Student: Which surface of the target does this nanobody cover?

Tutor: A mostly helical face of a bacterial UPF0033 domain-containing protein. Every structure and every effect on binding we discuss is computed rather than measured.

Student: Here is the target sequence: MASDSEVDVGEMGCGELIITLMRAMKPLKTGQVLKVRALDPGAFADIPAWCKMRGYELLAVPGKGNNDRYYIKKR

And the starting nanobody: QVQLQESGGGVVGPGGSLRLACAFSGRNSSTYLMAWFRQTPGEERDFVAAILGDGSGASYGDFVEGRFTITRDNAKNTVNLQMNFLKPEDTADYYCAAVRLRYSPDGKVYWGQGTQVTVSS

Predicted structure:
Amino acid sequence: MASDSEVDVGEMGCGELIITLMRAMKPLKTGQVLKVRALDPGAFADIPAWCKMRGYELLAVPGKGNNDRYYIKKR
Amino acid sequence: QVQLQESGGGVVGPGGSLRLACAFSGRNSSTYLMAWFRQTPGEERDFVAAILGDGSGASYGDFVEGRFTITRDNAKNTVNLQMNFLKPEDTADYYCAAVRLRYSPDGKVYWGQGTQVTVSS
């Protein structure tokens, strides 16, 4: 899946993860996509919840063939 | 159940200051991401600031430009937004929001009722 920017947060979790994603999304324009590599299991709950609050579109989460990537579209 | 109640809105002249408060009613407030948004009629909500419920980090929207500060008061279980150097374009309804991080399977976002801030000549 294509992306306009990429951030690797490694094993960051919870608050540090979310603050880092906020900073990474800030320079993106509407319609652009952030690719996130996140290894903390809590990211599977936290990233969707944060996207819902912000109104970001969550295009992909870890699943088949993808064990640590999230794709977030800025709206 | 989580309930959020905003207060502190009002009318102020350009360059003035206001302090908004959001009272959190519920369990485990430290596990929530708390945020302020603002909305003008006919527009989508705009992000103002967010703070982790344990106070360990905060982030701001671009338009804030260092003028606003979000803080948490553990004793009162409130999140505050200190707004300085207010401009007419800051006029909006300000909403408090919360979402529980870690083990929140539905990702439900809780919203307050809003408090009006008017910056006028």

Numbering runs sequentially along each chain, with no antibody scheme. How are the binder's mutations judged?

Tutor: Each candidate is compared with the template, the best design so far, from which it is made.

Student: Then categorise K108→P in CDR3: affinity-enhancing, affinity-reducing or affinity-neutral?

Tutor: Strongly affinity-enhancing, by prediction. The starting design has no reliable bound arrangement, whereas this candidate docks with P108 grazing target K52. Removing a positive charge near that lysine may relieve repulsion. This becomes the template.

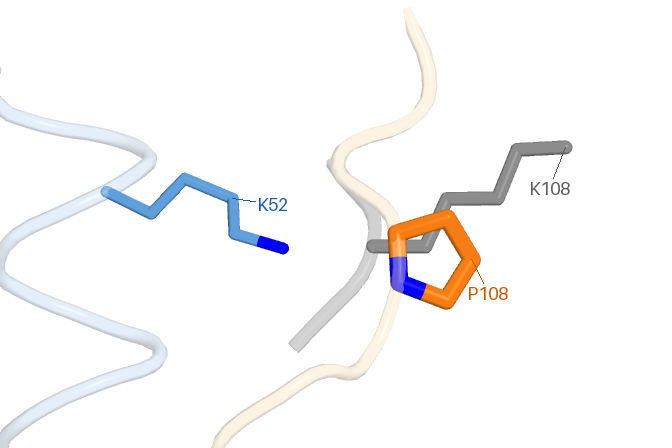
K108→P beside target K52, with the old side chain gray, the new one orange and the target's residues blue. Throughout, dashed lines are the polar contacts of just the one model drawn; the discussion ignores those that don't recur across predictions.

Student: Rate T31→G in CDR1, with S104→P and P105→G in CDR3, as positive, negative or null for affinity.

Tutor: Very negative, the predictions say. Binder P105 rests against target A45 and P48, and glycine gives that up. Position 104 loses its faint contacts, and 31 has no steady contact either way. New salt bridges, from binder R102 and D106 to target D46 and K52 respectively, don't compensate. Moving the proline may reshape the loop, but no single mutation can be blamed.

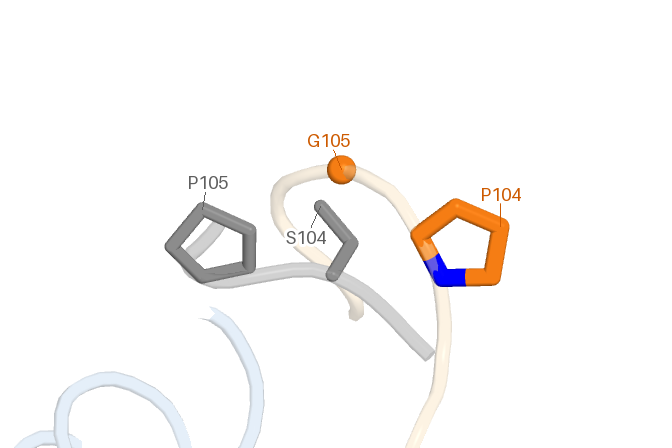
P105→G and S104→P, with the old binder laid onto the new pose and no target residue close enough to draw.

Student: Might a candidate with T31→N, A58→T and P108→K bind more poorly?

Tutor: Yes, much poorer binding is expected. N31 makes no steady contact, T58 in CDR2 skims target R23 as well as I19, and the restored K108 loses touch with target K52. Binder L33 and P105 also lose packing. That fits lysine being unwelcome at 108, though the other mutations may contribute.

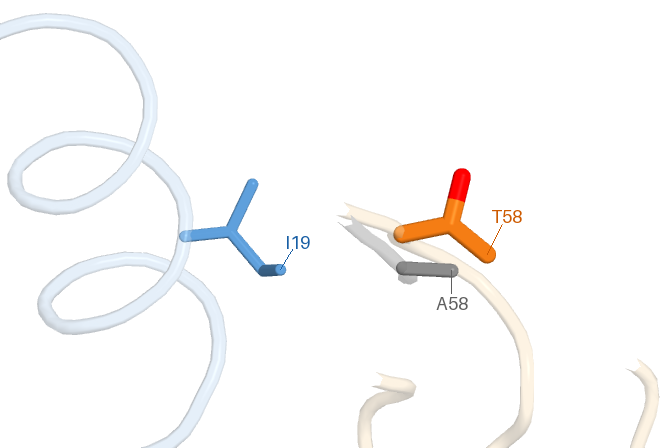
A58→T beside target I19.

Student: Together, L52→T, A98→I and G107→P would impair recognition. True?

Tutor: Not true; predicted recognition improves, and all three enter the template. In CDR2, T52 keeps leucine's packing against target G15 and I19, while binder D54 and S56 gain hydrogen bonds to the G15 backbone. In CDR3, residue 98 still only brushes target M53, and P107 keeps the backbone hydrogen bond to target K52 while adding packing against A49. Threonine may let its loop settle and proline may stiffen CDR3, but neither effect is isolated.

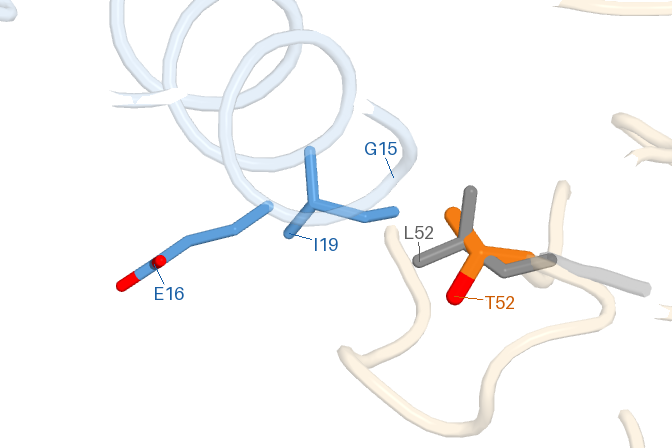
L52→T with target G15, E16 and I19.

Student: Is T52→V worth synthesizing if I want tighter binding?

Tutor: Probably not; modelled binding looks unchanged, so T52 stays. Valine has a similar shape and covers the same target residues, G15 and I19, suggesting the hydroxyl is dispensable. Binder S56 loses its bond to target G15 and its packing against E16 at no evident cost.

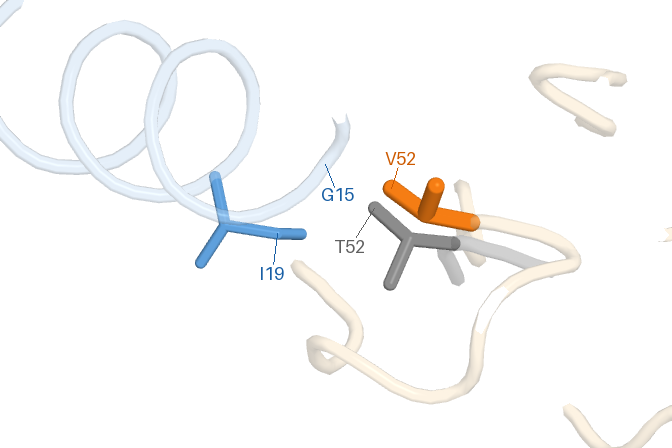
T52→V with target G15 and I19.

Student: How would you categorise S56→Y in CDR2?

Tutor: Affinity-enhancing in the predictions, and it joins the template. Serine hydrogen-bonds to the backbone of target G15 and E16. Tyrosine gives up those bonds but still lies against both residues and reaches I19. The ring's broader packing probably outweighs the loss.

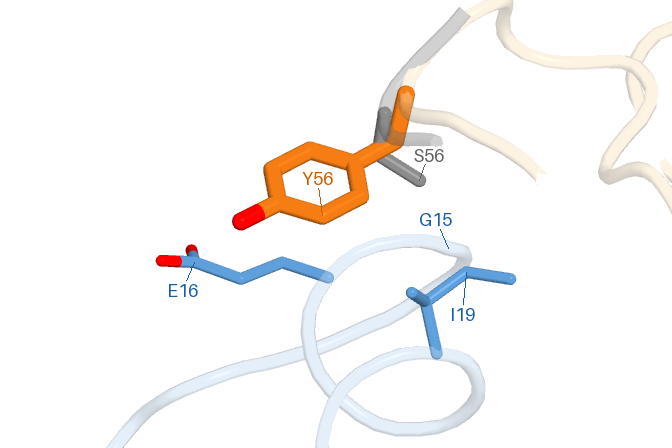
S56→Y with target G15, E16 and I19.

Student: How does G57→N, next door, rate for affinity?

Tutor: Negative, with a large predicted drop. Asparagine presses against target I19, which glycine only grazes, but binder D54 and Y56 lose their hold on target G15, and binder L33 leaves target W50. The loop may need glycine's small size or backbone freedom.

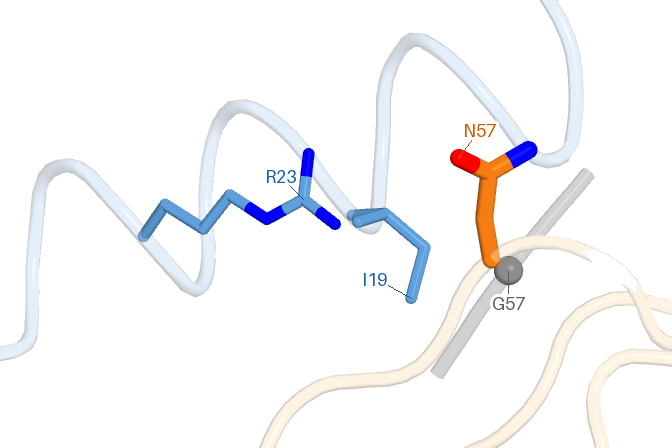
G57→N with target I19 and R23.

Student: Should I expect poorer binding from P108→E?

Tutor: No; computed binding is similar, and the template keeps P108. Either residue makes only glancing contact with target K52. Since glutamate serves about as well, the earlier gain probably owes more to removing lysine than to proline's rigidity.

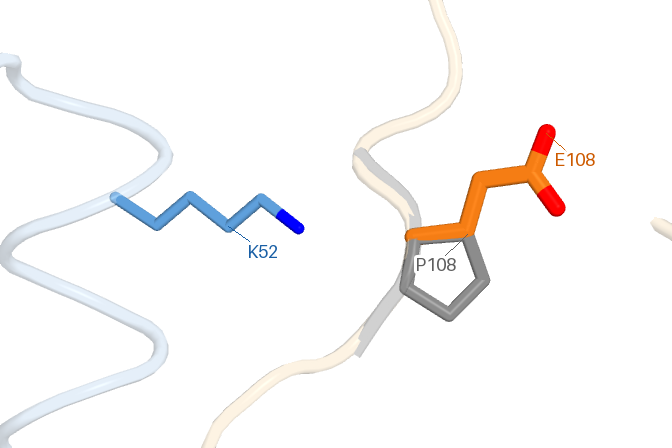
P108→E beside target K52.

Student: Suppose I claim that V99→I in CDR3 impairs recognition. Is that true?

Tutor: True, it is predicted to be badly impaired. Both residues sit against target A49 and M53, so the contacts don't explain it. Perhaps the site has no room for an extra carbon.

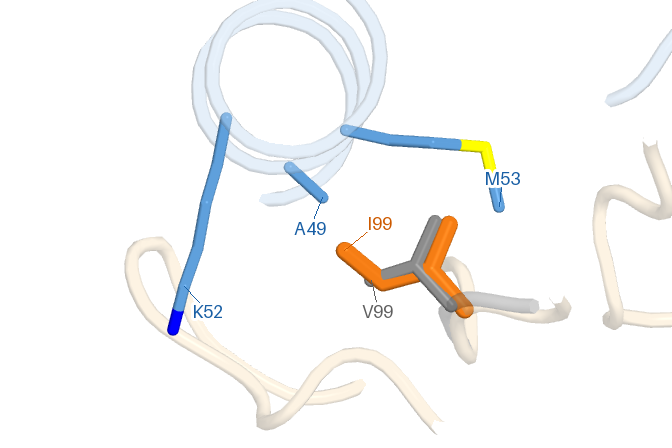
V99→I with target A49, K52 and M53.

Student: Would Y56→R be worth making for tighter binding?

Tutor: No, it is expected to bind far worse. Tyrosine's packing across target G15, E16 and I19 disappears, and arginine finds no steady partner, even with the acidic E16 available. Binder D54 also loses its hydrogen bond. A ring seems to suit this patch better than a long, flexible, charged chain.

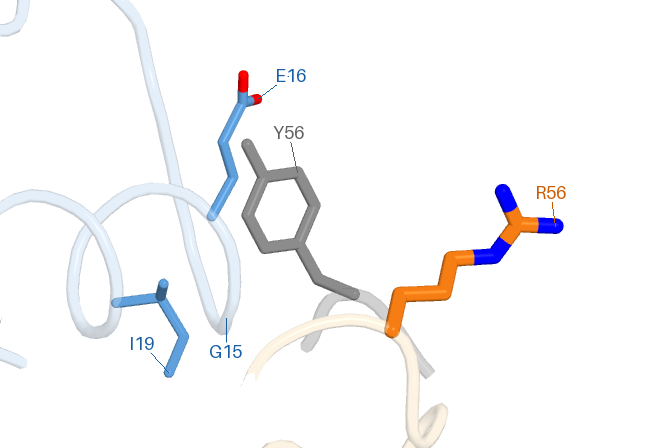
Y56→R with target G15, E16 and I19.

Student: Which category fits L33→E in CDR1?

Tutor: Severely affinity-reducing, as modelled. Leucine nestles among target I18, M22, W50 and M53, and with glutamate no dependable docking emerges. Burying a charge in that hydrophobic patch would probably be costly, because it must shed water without gaining a partner.

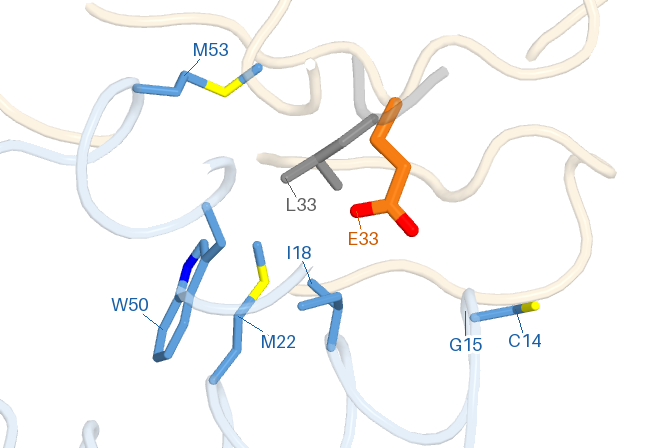
L33→E laid onto the earlier design's pose, with target I18, M22, W50 and M53 among the residues drawn.

Student: Positive, negative or null for L101→M, D106→E and P108→I, all in CDR3?

Tutor: Strongly negative, by prediction. In the template, L101 lies against target I18 and D46, D106 forms a salt bridge with target K52, and P108 skims that lysine. The candidate cannot be placed reliably, so its contacts can't tell us which mutation matters.

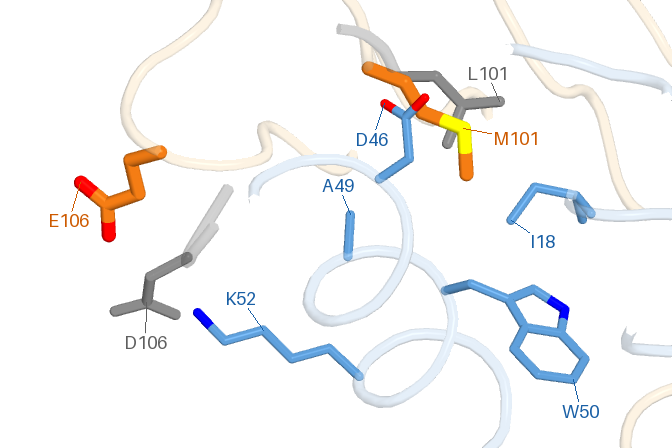
L101→M and D106→E with target I18, D46, A49, W50 and K52.

Student: Might R102→S, Y103→F and D106→N, in the same loop, weaken binding?

Tutor: Yes, far weaker binding is expected. S102 keeps the backbone hydrogen bond to target D46 and adds another bond to it, but loses arginine's packing against C14. F103 loses a faint contact with target A45, and N106 reduces the salt bridge with target K52 to a hydrogen bond. Binder V99 and P105 lose packing too. Lost charge pairing and looser fit may both contribute.

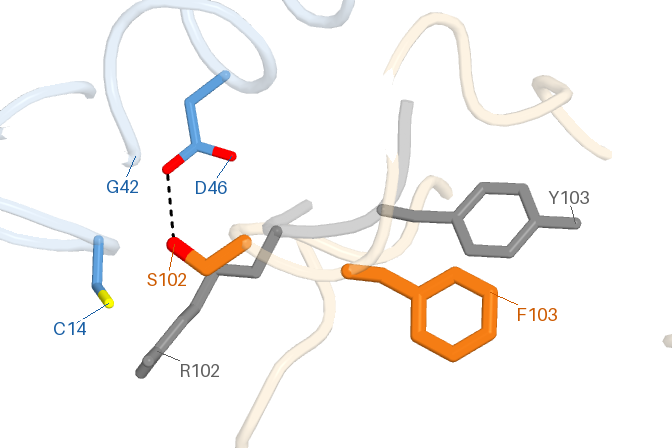
R102→S and Y103→F with target C14, G42 and D46.

Student: True or false: G57→K would impair recognition.

Tutor: True, and the predicted loss is large. Lysine goes beyond glycine's light touch, packing against target I19 and E16 and forming a salt bridge with the latter. Yet binder D54 loses its bond to target G15, and binder Y56 comes off G15 and E16. As with asparagine, a side chain here seems to gain contacts at its neighbours' expense.

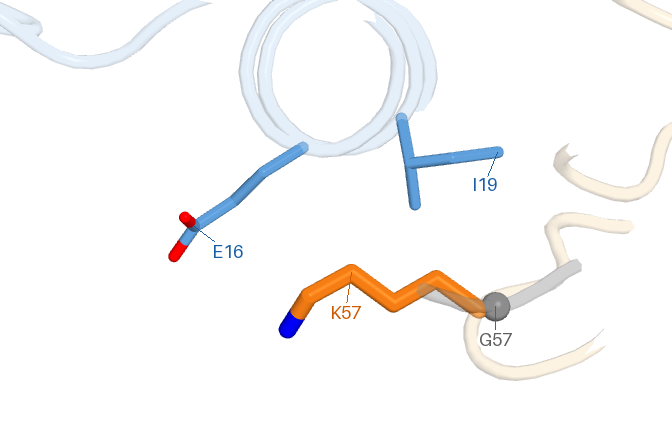
G57→K with target E16 and I19.

Student: Does V99→L merit synthesis if affinity is my goal?

Tutor: No, it is predicted to bind worse, though the drop is smaller than with isoleucine. Leucine adds target W50 to valine's partners, A49 and M53. Despite some gains elsewhere, binder L33 loses target W50 and M53, and binder D54 loses its hydrogen bond. Both substitutions suggest that extra bulk crowds this site.

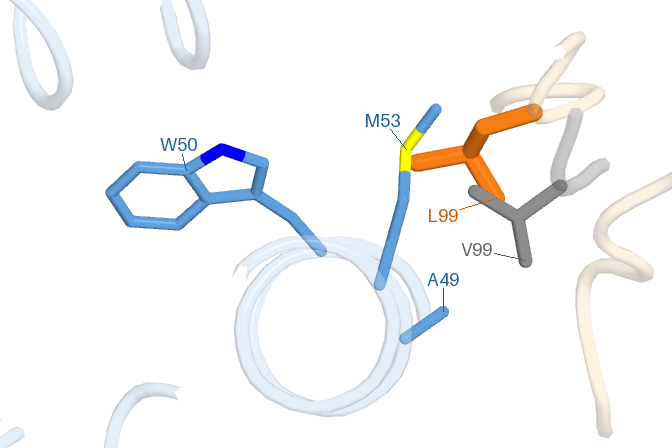
V99→L with target A49, W50 and M53.

Student: Is L33→T enhancing, reducing or neutral for affinity?

Tutor: Sharply reducing, according to the predictions. Where leucine engages target I18, M22, W50 and M53, threonine leaves the binder with no trustworthy placement. It is uncharged but shorter and more polar, so avoiding charge seems insufficient: the patch probably needs filling with a hydrophobic side chain.

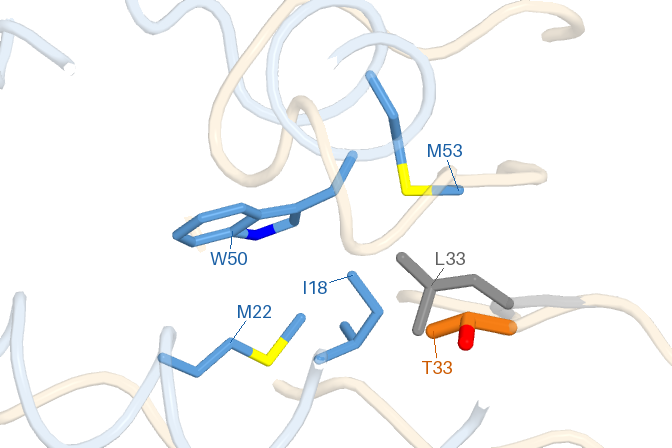
L33→T laid onto the earlier design's pose, with target I18, M22, W50 and M53.

Student: What rating goes to D54→F in CDR2, with A97→I and P107→V in CDR3?

Tutor: Negative, by a wide computed margin. F54 loses aspartate's hydrogen bond to target G15 and finds no steady replacement. Residue 97 still just brushes target M53. V107 preserves proline's contacts with target A49 and K52, but binder D106 loses its salt bridge. The missing polar contacts are plausible causes, though the mutations aren't separated.

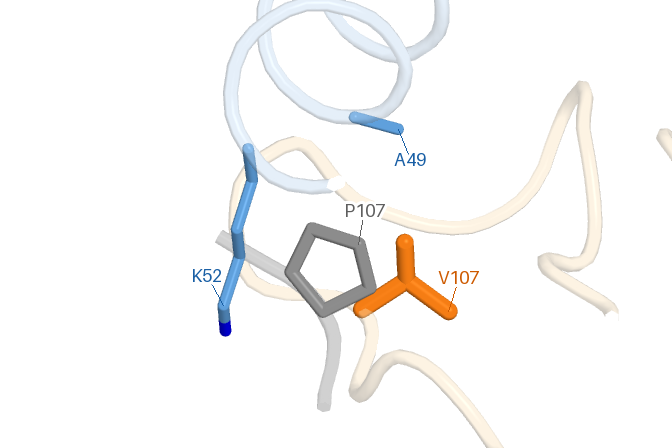
P107→V with target A49 and K52.

Student: Which design comes out best overall?

Tutor: The template carrying L52→T, S56→Y, A98→I, G107→P and K108→P. It is predicted to bind far better than the start, with a confidently modelled interface.

Its sequence is: QVQLQESGGGVVGPGGSLRLACAFSGRNSSTYLMAWFRQTPGEERDFVAAITGDGYGASYGDFVEGRFTITRDNAKNTVNLQMNFLKPEDTADYYCAIVRLRYSPDPPVYWGQGTQVTVSS

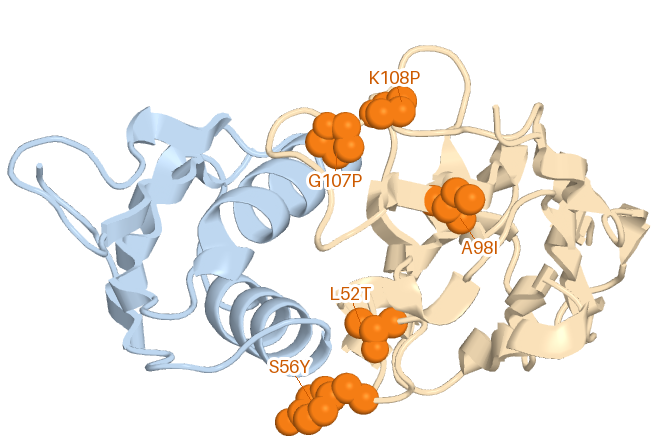
The whole final complex, with the target pale blue, the binder pale orange and side chains that differ from the start as orange spheres.

Student: So what does this target want from a binder?

Tutor: The predictions favor a closely fitted hydrophobic centre: binder L33 against target I18, M22, W50 and M53, and a compact valine at 99 against target A49 and M53.

In CDR2, they favor threonine or valine at 52, glycine at 57, and tyrosine at 56 lying across target G15, E16 and I19, with binder D54 bonding to the G15 backbone.

In CDR3, the favored design pairs D106 with target K52, sets P105 and P107 against target P48 and A49, and brings L101 and R102 to target I18, D46 and C14. Those preferences are less certain because they come from combined mutations. Framework residues also take part, though no candidate varies them: F37 and F47 meet target R54, and Y60 and D62 hold target K26.

The predictions argue against polar residues at binder position 33, extra bulk at 99, side chains at 57, arginine at 56 and lysine at 108. They also caution against adding a contact that costs the surrounding residues theirs.